The target was D-aminoacyl-tRNA deacylase from Tissierellia.

Target sequence: MIALIQVTDGVKLSIDDKVYNETTNKTLLVLLGVKDDDTIEDVDYIVKKIPKLRIFKDEDDKLNLSALDVGASLFVVSQFTLYAKCRKGNRPSFDRSAGYEKGKEFYEMVVDKLKSTGLDVKTGSFGAMMDIEFNNNGPVTIILDSNE

Starting minibinder: GLSDEELAKAIEEAVEEIYEEAKKNGEKADPKSLLAAVLTLAAQGPIRISIREDPGRRSVTIRVYNPETGKLIVEVKFVAN

Predicted starting complex, target first:
């Protein structure tokens, strides 16, 4: 299971040109990819790590604070391409992404478990065409991979 | 910091390097590496990002904007296999 994580000052997600969900506070944007052979152990790894990552700046401008420390929102969006390959090129490749039903089930399980932290959790709509807008103030983009 | 033109060039060059490195290894480029490269380069102060996911076309489009002028700095689009 892969989570691509970006620190933001808020996220606006739109479906069919209408705002579906929005945050205006410190927010972790989490782009989640579910692998075909993911298990509950992969879910538990991702869910344990995300709230405790020390990726927010403290008073000394050092990355010492977690989402739990600062009370950030978590904005969790399914990203179907994280286990895909780009089409450019003629070599056949295998997509390791979970199918729709497993992908949705495991995505929803991650969301539900993250809600138990007490942090605000916002989502997109699984399988929808989505526009995700945010200001990138840095300083970090993190990839969590449960298989590493 | 980078000007808008320098940032656009840096992102385009990083994307091209990812495609060329994958080609050298006999592989297709990795969308998560493309996303991470764009976001990392666009972290040099307030930069507006728009990510469009289109599951029907199996495509992702990333647009990077100047937050003050609203002008498009660079667009990166990829289509998944």
């Amino acid at each position: 299971m892969i989570a691509l994580i970006q620190v933001t000052d808020g996220v606006k997600l739109s479906i069919d040109d209408k705002v579906y969900n929005e945050t205006t506070n410190k927010t972790l944007l989490v782009l989640l990819g579910v692998k075909d052979d993911d298990t509950i152990e992969d879910v538990d790894y991702i869910v344990k790590k995300i709230p405790k990552l020390r990726i927010f700046k403290d008073e000394d401008d050092k990355l010492n604070l977690s989402a739990l420390d600062v009370g950030a929102s978590l904005f969790v969006v399914s990203q179907f391409t994280l286990y895909a390959k780009c089409r450019k090129g003629n070599r056949p490749s295998f997509d390791r992404s979970a199918g729709y039903e497993k992908g949705k089930e495991f995505y929803e399980m991650v969301v539900d478990k993250l809600k138990s932290t007490g942090l605000d959790v916002k989502t997109g709509s699984f399988g929808a065409m989505m526009d995700i807008e945010f200001n990138n103030n840095g300083p970090v983009t993190i990839i969590l991979d449960s298989n590493e | 910091g980078l000007s808008d033109e320098e940032l656009a060039k840096a992102i385009e060059e990083a994307v091209e390097e990812i495609y060329e490195e994958a080609k050298k290894n006999g592989e297709k480029a990795d969308p998560k590496s493309l996303l991470a490269a764009v976001l990392t380069l666009a972290a040099q102060g307030p930069i507006r990002i728009s990510i469009r996911e289109d599951p029907g076309r199996r495509s992702v489009t990333i647009r990077v904007y100047n937050p003050e002028t609203g002008k498009l700095i660079v667009e990166v689009k990829f289509v998944a296999n």

None of these binders was made or assayed; all structures and effects on binding are predictions.

## Round 1: Ile49Thr and Glu53Ile

In the binder's first strand, Ile49 lay against target Phe134, and Glu53 hydrogen-bonded to target Gln79. Replacing both was predicted to stabilize the complex, and the result became the parent sequence. Thr49 preserved the Phe134 contact, while Ile53 packed against target Gln79, Phe80 and Ile132. This partly hydrophobic patch may suit a nonpolar side chain better than a carboxylate.

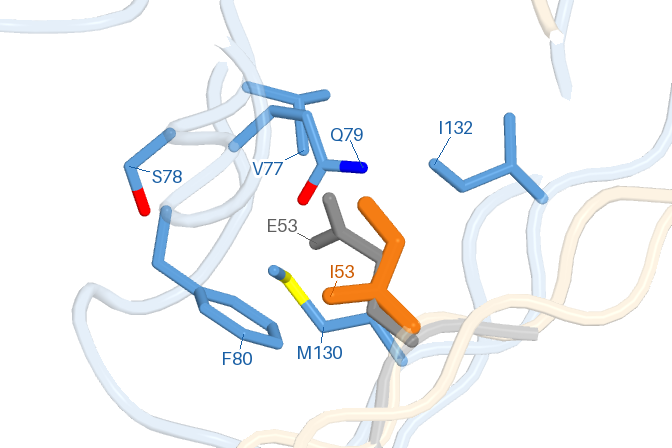
Glu53Ile beside target Gln79, Phe80 and Ile132, with the old side chain gray, the new one orange and target residues blue. Only one of the repeated predictions is pictured each time, with dashes for its possible hydrogen bonds; the discussion ignores those that don't recur across predictions.

## Round 2: Ala29Val and Arg58Met

The binder's loop residue Ala29 shared a backbone hydrogen bond with target Cys86, and Arg58, in the second strand, formed a salt bridge with target Asp95. The variant came out behind in the prediction. Both interactions disappeared, and either loss could have been responsible.

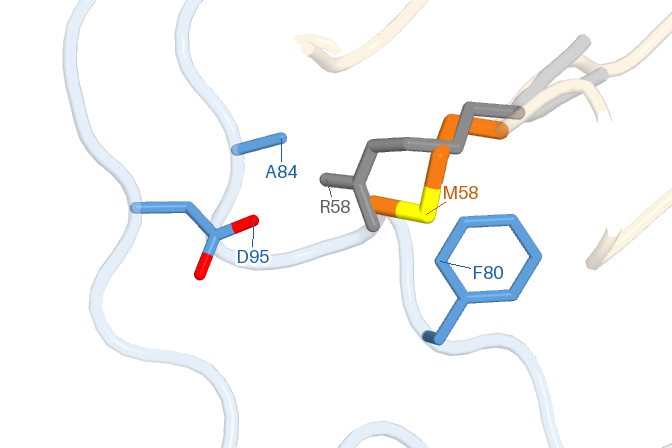
Arg58Met with target Phe80 and Asp95.

## Round 3: Pro55Ile and Val79Lys

Binder Pro55 rested in a loop against target Phe80 and Gly127 through Met129; third-strand Val79 bonded to the backbone of target Arg87. These replacements underperformed badly in silico. The binder shifted, Ile55 met target Met130 and Ile132, and Lys79 found no lasting partner. Proline's rigidity may have helped maintain the original placement.

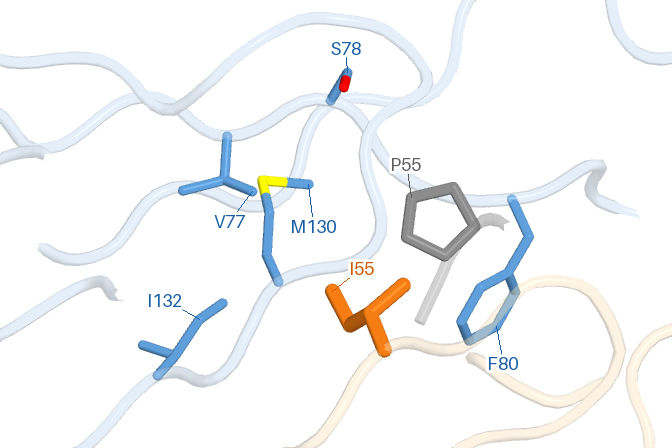
Pro55Ile near target Phe80, Met130 and Ile132, with the old binder overlaid on the new pose.

## Round 4: Leu34Asn and Ile51Val

Leu34, in the binder's second helix, grazed target Cys86, while first-strand Ile51 packed against target Phe134. By the score, the variant was far inferior. Asn34 lost touch with the target, but Val51 retained its contacts. Reduced hydrophobic bulk may have loosened the binder's own packing.

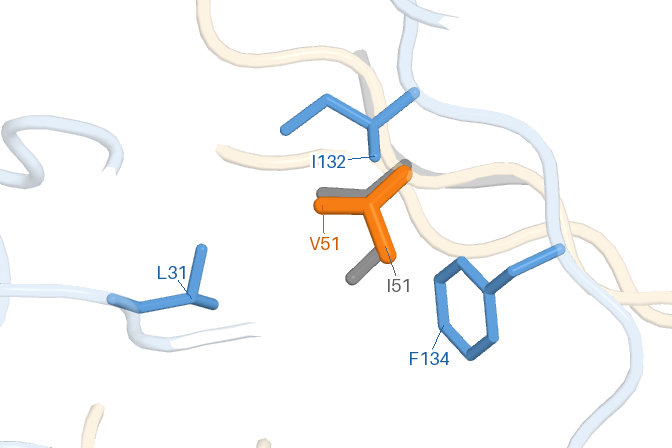
Ile51Val with target Leu31, Ile132 and Phe134.

## Round 5: Pro31Met and Pro46Arg

Pro31, in the binder's second helix, touched target Thr81 and Ala84 through Cys86; loop residue Pro46 skimmed target Asn136 and Asn137. The pair came out ahead in the prediction and entered the parent sequence. Met31 reached target Leu82 and made a backbone hydrogen bond with Ala84, plausibly using the amide hydrogen that proline lacks. Arg46 formed a salt bridge with target Asp9, so either replacement might have contributed.

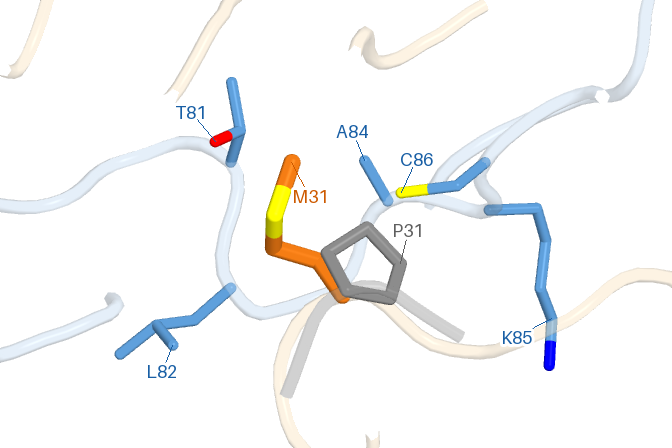
Pro31Met among target Thr81, Leu82, Ala84 and Cys86.

## Round 6: Tyr19Arg and Ile47Glu

Tyr19, in the binder's first helix, leaned on target Cys86 and Lys88, and loop residue Ile47 bonded to the backbone of target Asn136. The prediction was essentially unchanged, and the parent sequence stayed. Arg19 kept only the Lys88 contact. Glu47 preserved the backbone bond, which needs no particular side chain.

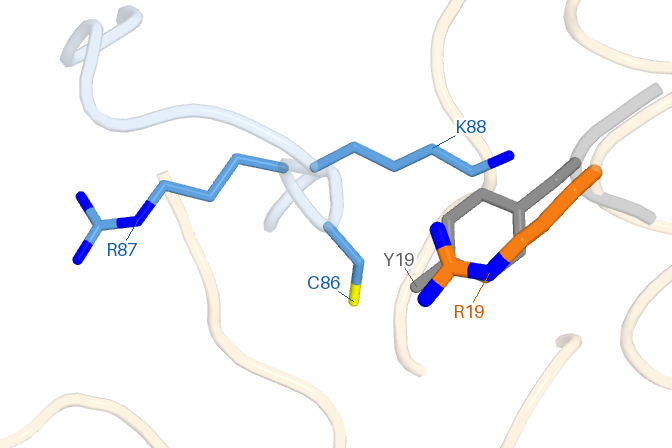
Tyr19Arg beside target Cys86 and Lys88.

## Round 7: Ala43Ser and Ile47Leu

The binder's loop residue Ala43 brushed target Asn136, Gly138 and Pro139, near the backbone bond made by Ile47. The variant drew level in silico and was not kept. Ser43 packed against Asn136 and Leu47 retained the bond, again suggesting tolerance at position 47.

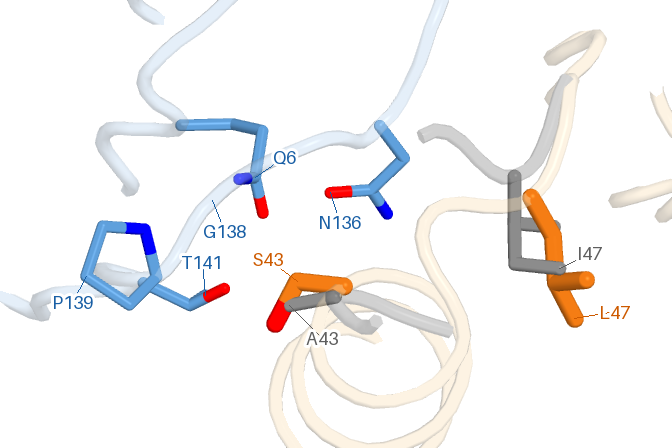
Ala43Ser and Ile47Leu near target Asn136, Gly138 and Pro139.

## Round 8: Arg58Asn and Val79Ile

Binder Arg58 contacted target Thr81 as well as Asp95, while Val79 now only grazed target Lys85 through Arg87. These replacements were predicted to destabilize the complex. Ile79 remained peripheral, and the short, neutral Asn58 gave up the salt bridge, the likelier cause.

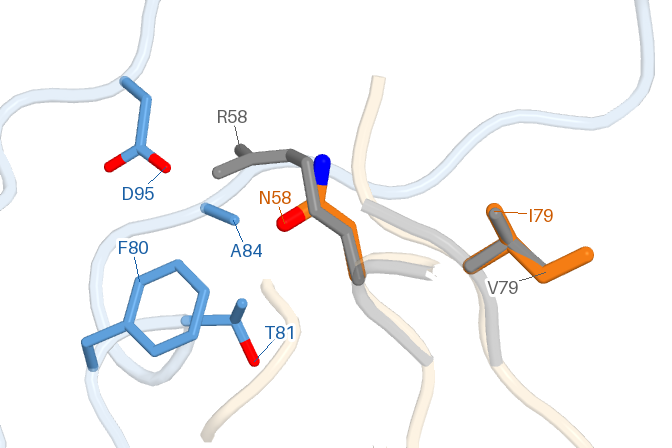
Arg58Asn and Val79Ile, with target Phe80, Thr81 and Asp95.

## Round 9: Ala29Trp and Ile51Tyr

Binder Ala29 and Ile51 bonded to the backbones of target Cys86 and Ile132, respectively. The aromatic replacements fell far behind in the prediction. Both bonds survived, Trp29 packed against Cys86, and Tyr51 reached target Leu31 and hydrogen-bonded to Gln79. However, Tyr51 left target Phe134 and binder Ile53 lost Ile132, suggesting that bulk disturbed the fit.

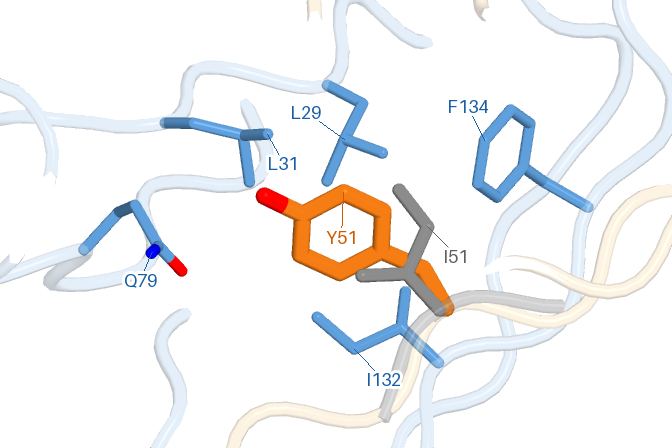
Ile51Tyr among target Leu31, Gln79, Ile132 and Phe134.

## Round 10: Lys28Gln and Arg46Lys

The binder's loop residue Lys28 touched target Lys85, Arg91 and Ser93, close to the like-charged Arg87; Arg46 paired with target Asp9. The variant was comparable by the score and was set aside. Gln28 removed the like-charge pairing and hydrogen-bonded to Ser93, while Lys46 lost the salt bridge. Either the effects offset each other or neither mattered much.

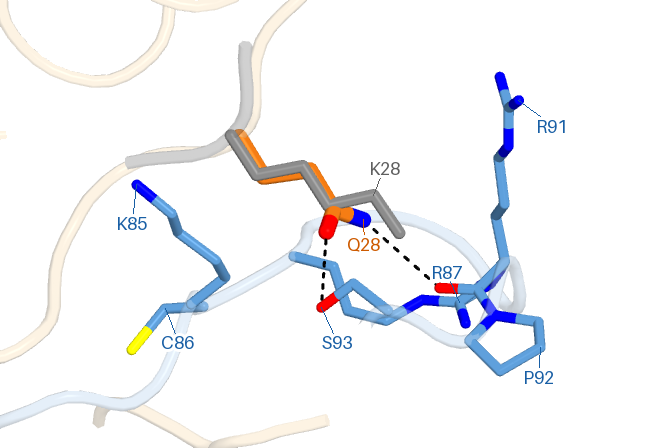
Lys28Gln with target Lys85, Arg87, Arg91 and Ser93.

## Round 11: Ala43Phe and Val60Arg

Binder Ala43 sat lightly against the target's Asn136 loop, and second-strand Val60 packed against target Gln79. A large destabilization of the complex was predicted. Phe43 pressed against target Asn136, Gly138 and Pro139, and Arg60 hydrogen-bonded to target Gln79 and Thr81. Binder Thr40 lost its bond to target Thr141, so the larger side chains may have displaced their neighbors.

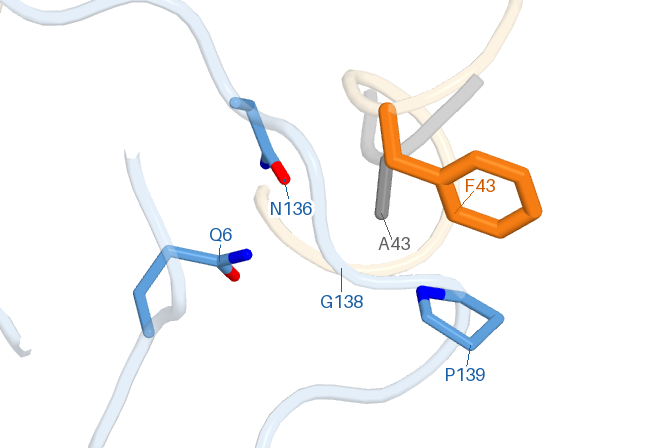
Ala43Phe beside target Asn136, Gly138 and Pro139.

## Round 12: Tyr19Phe and Arg58Trp

Binder Tyr19 lay on target Cys86 and Lys88, and Arg58 paired with target Asp95. This variant underperformed in silico. Phe19 kept its contacts and added target Arg87, while Trp58 packed against target Phe80 and Phe94. Aromatic packing apparently did not compensate for the missing salt bridge.

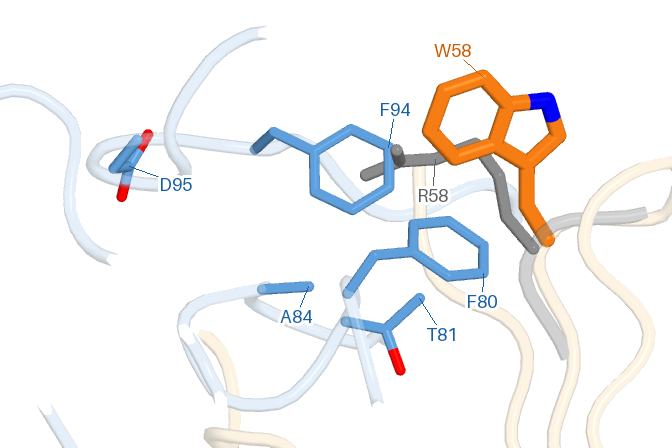
Arg58Trp with target Phe80, Phe94 and Asp95.

## Round 13: Arg48Ile and Phe78Tyr

Arg48, in the binder's first strand, formed a salt bridge with target Glu133; third-strand Phe78 scarcely reached target Cys86. The pair proved much inferior by the score. Ile48 still touched Glu133 but could not complement its charge, a plausible cost. Tyr78 gained no contact, and its hydroxyl may also have been poorly accommodated.

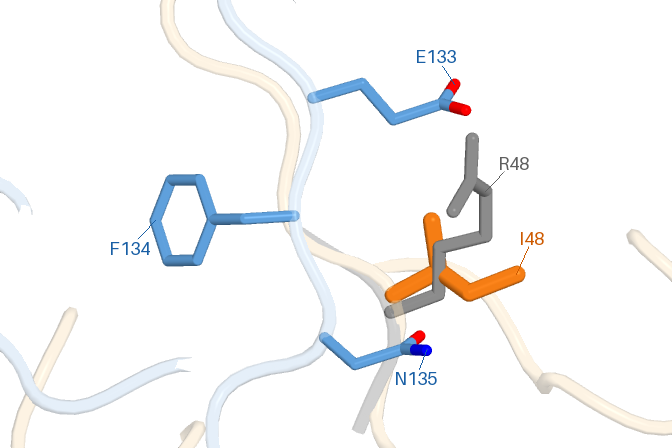
Arg48Ile next to target Glu133.

## Round 14: Lys28Ser and Thr49Val

Binder Lys28 hydrogen-bonded to the backbone of target Arg91, and Thr49 lay against target Phe134. Neither variant nor parent sequence led in the prediction, so the parent remained. Ser28 lost that bond but touched target Lys85 and Arg87. Val49 reproduced threonine's contacts, suggesting that the hydroxyl was dispensable.

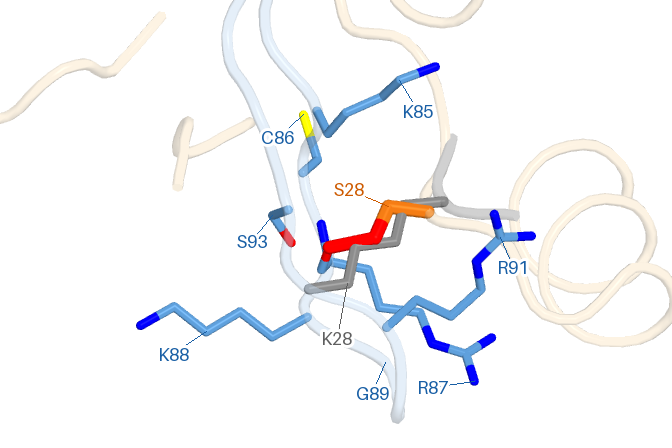
Lys28Ser near target Lys85, Arg87 and Arg91.

## Round 15: Ala29Phe and Ile53Val

Binder Ala29 bonded to the target's Cys86 backbone, and Ile53 packed against target Gln79 and Ile132. The replacements were predicted to destabilize the complex severely. The shorter Val53 no longer reached Ile132. Phe29 packed against Cys86 while binder Met31 lost target Leu82 and Cys86, so both an underfilled patch and a crowded loop were possible causes.

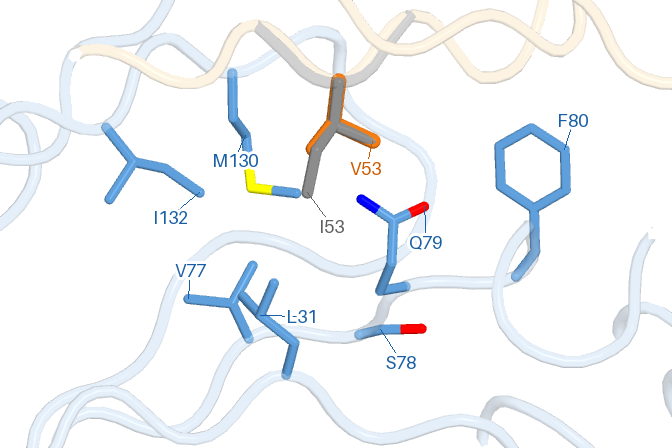
Ile53Val with target Gln79, Phe80 and Ile132.

## Round 16: Thr49Trp and Asn81Thr

Binder Thr49 contacted target Phe134, and the terminal Asn81 hydrogen-bonded to target Lys85, Arg87 and Arg91. The variant finished behind in the prediction. The new binder Thr81 kept Lys85 but exchanged the arginine bonds for one to target Ser93. Trp49 hydrogen-bonded to target Asn136, perhaps at the expense of binder Leu39, which lost its own bond there.

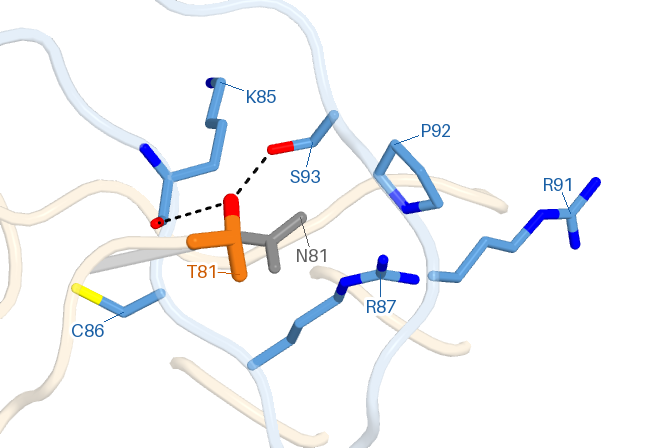
Asn81Thr among target Lys85, Arg87, Arg91 and Ser93.

## Round 17: Ala29Glu and Asp54His

Binder Ala29 was backbone-bonded to target Cys86, and first-strand Asp54 touched target Met129. The pair was inferior by the score. Both interactions persisted and Glu29 added packing against Cys86, so the contacts did not explain the result.

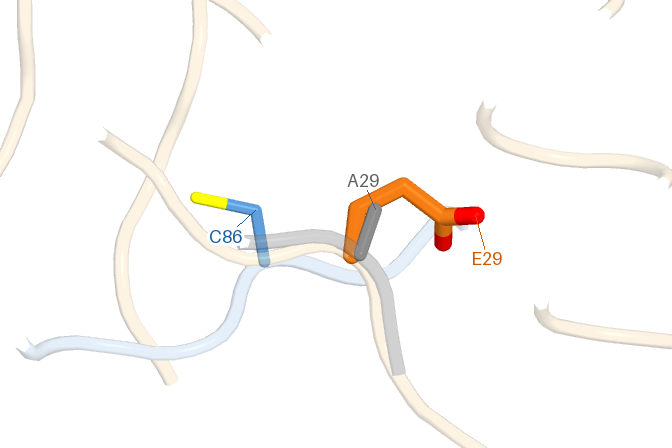
Ala29Glu beside target Cys86.

## The final design

The best design came from round 5 and carried Pro31Met, Pro46Arg, Ile49Thr and Glu53Ile. It far outperformed the starting binder in silico, and its interface was predicted with confidence.

Final sequence: GLSDEELAKAIEEAVEEIYEEAKKNGEKADMKSLLAAVLTLAAQGRIRTSIRIDPGRRSVTIRVYNPETGKLIVEVKFVAN

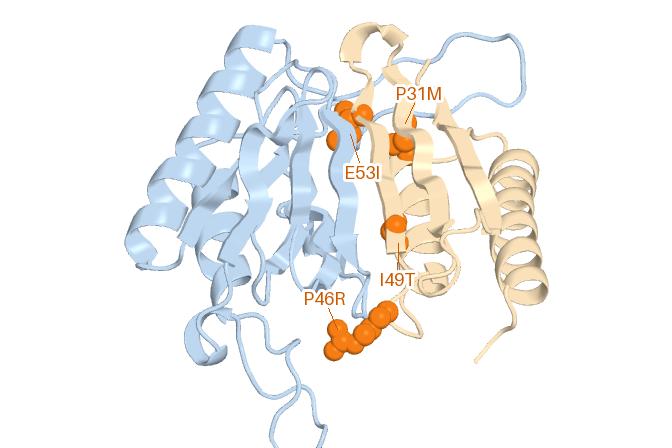
The final complex, with the target pale blue, the binder pale orange and the replaced side chains as orange spheres.

## What the predictions favored

The modelled interface rested on backbone pairing of binder positions 47, 49, 51 and 53 with target Asn136, Phe134, Ile132 and Met130. The predictions favored isoleucine at 51 and 53 and a compact threonine or valine at 49. Along the target's Thr81 to Cys86 loop, they favored binder Met31 and a small Ala29, both making backbone hydrogen bonds.

Positive charge was preferred at binder positions 48 and 58, opposite target Glu133 and Asp95, whereas the salt bridge from position 46 appeared less important. Binder positions 19, 28 and 47 tolerated varied side chains.

The predictions argued against enlarging binder positions 29 and 60, placing aromatic rings at 43, 49 or 51, shortening Ile51 or Ile53, and replacing Pro55. Because replacements always came in pairs, each of these preferences remained an inference.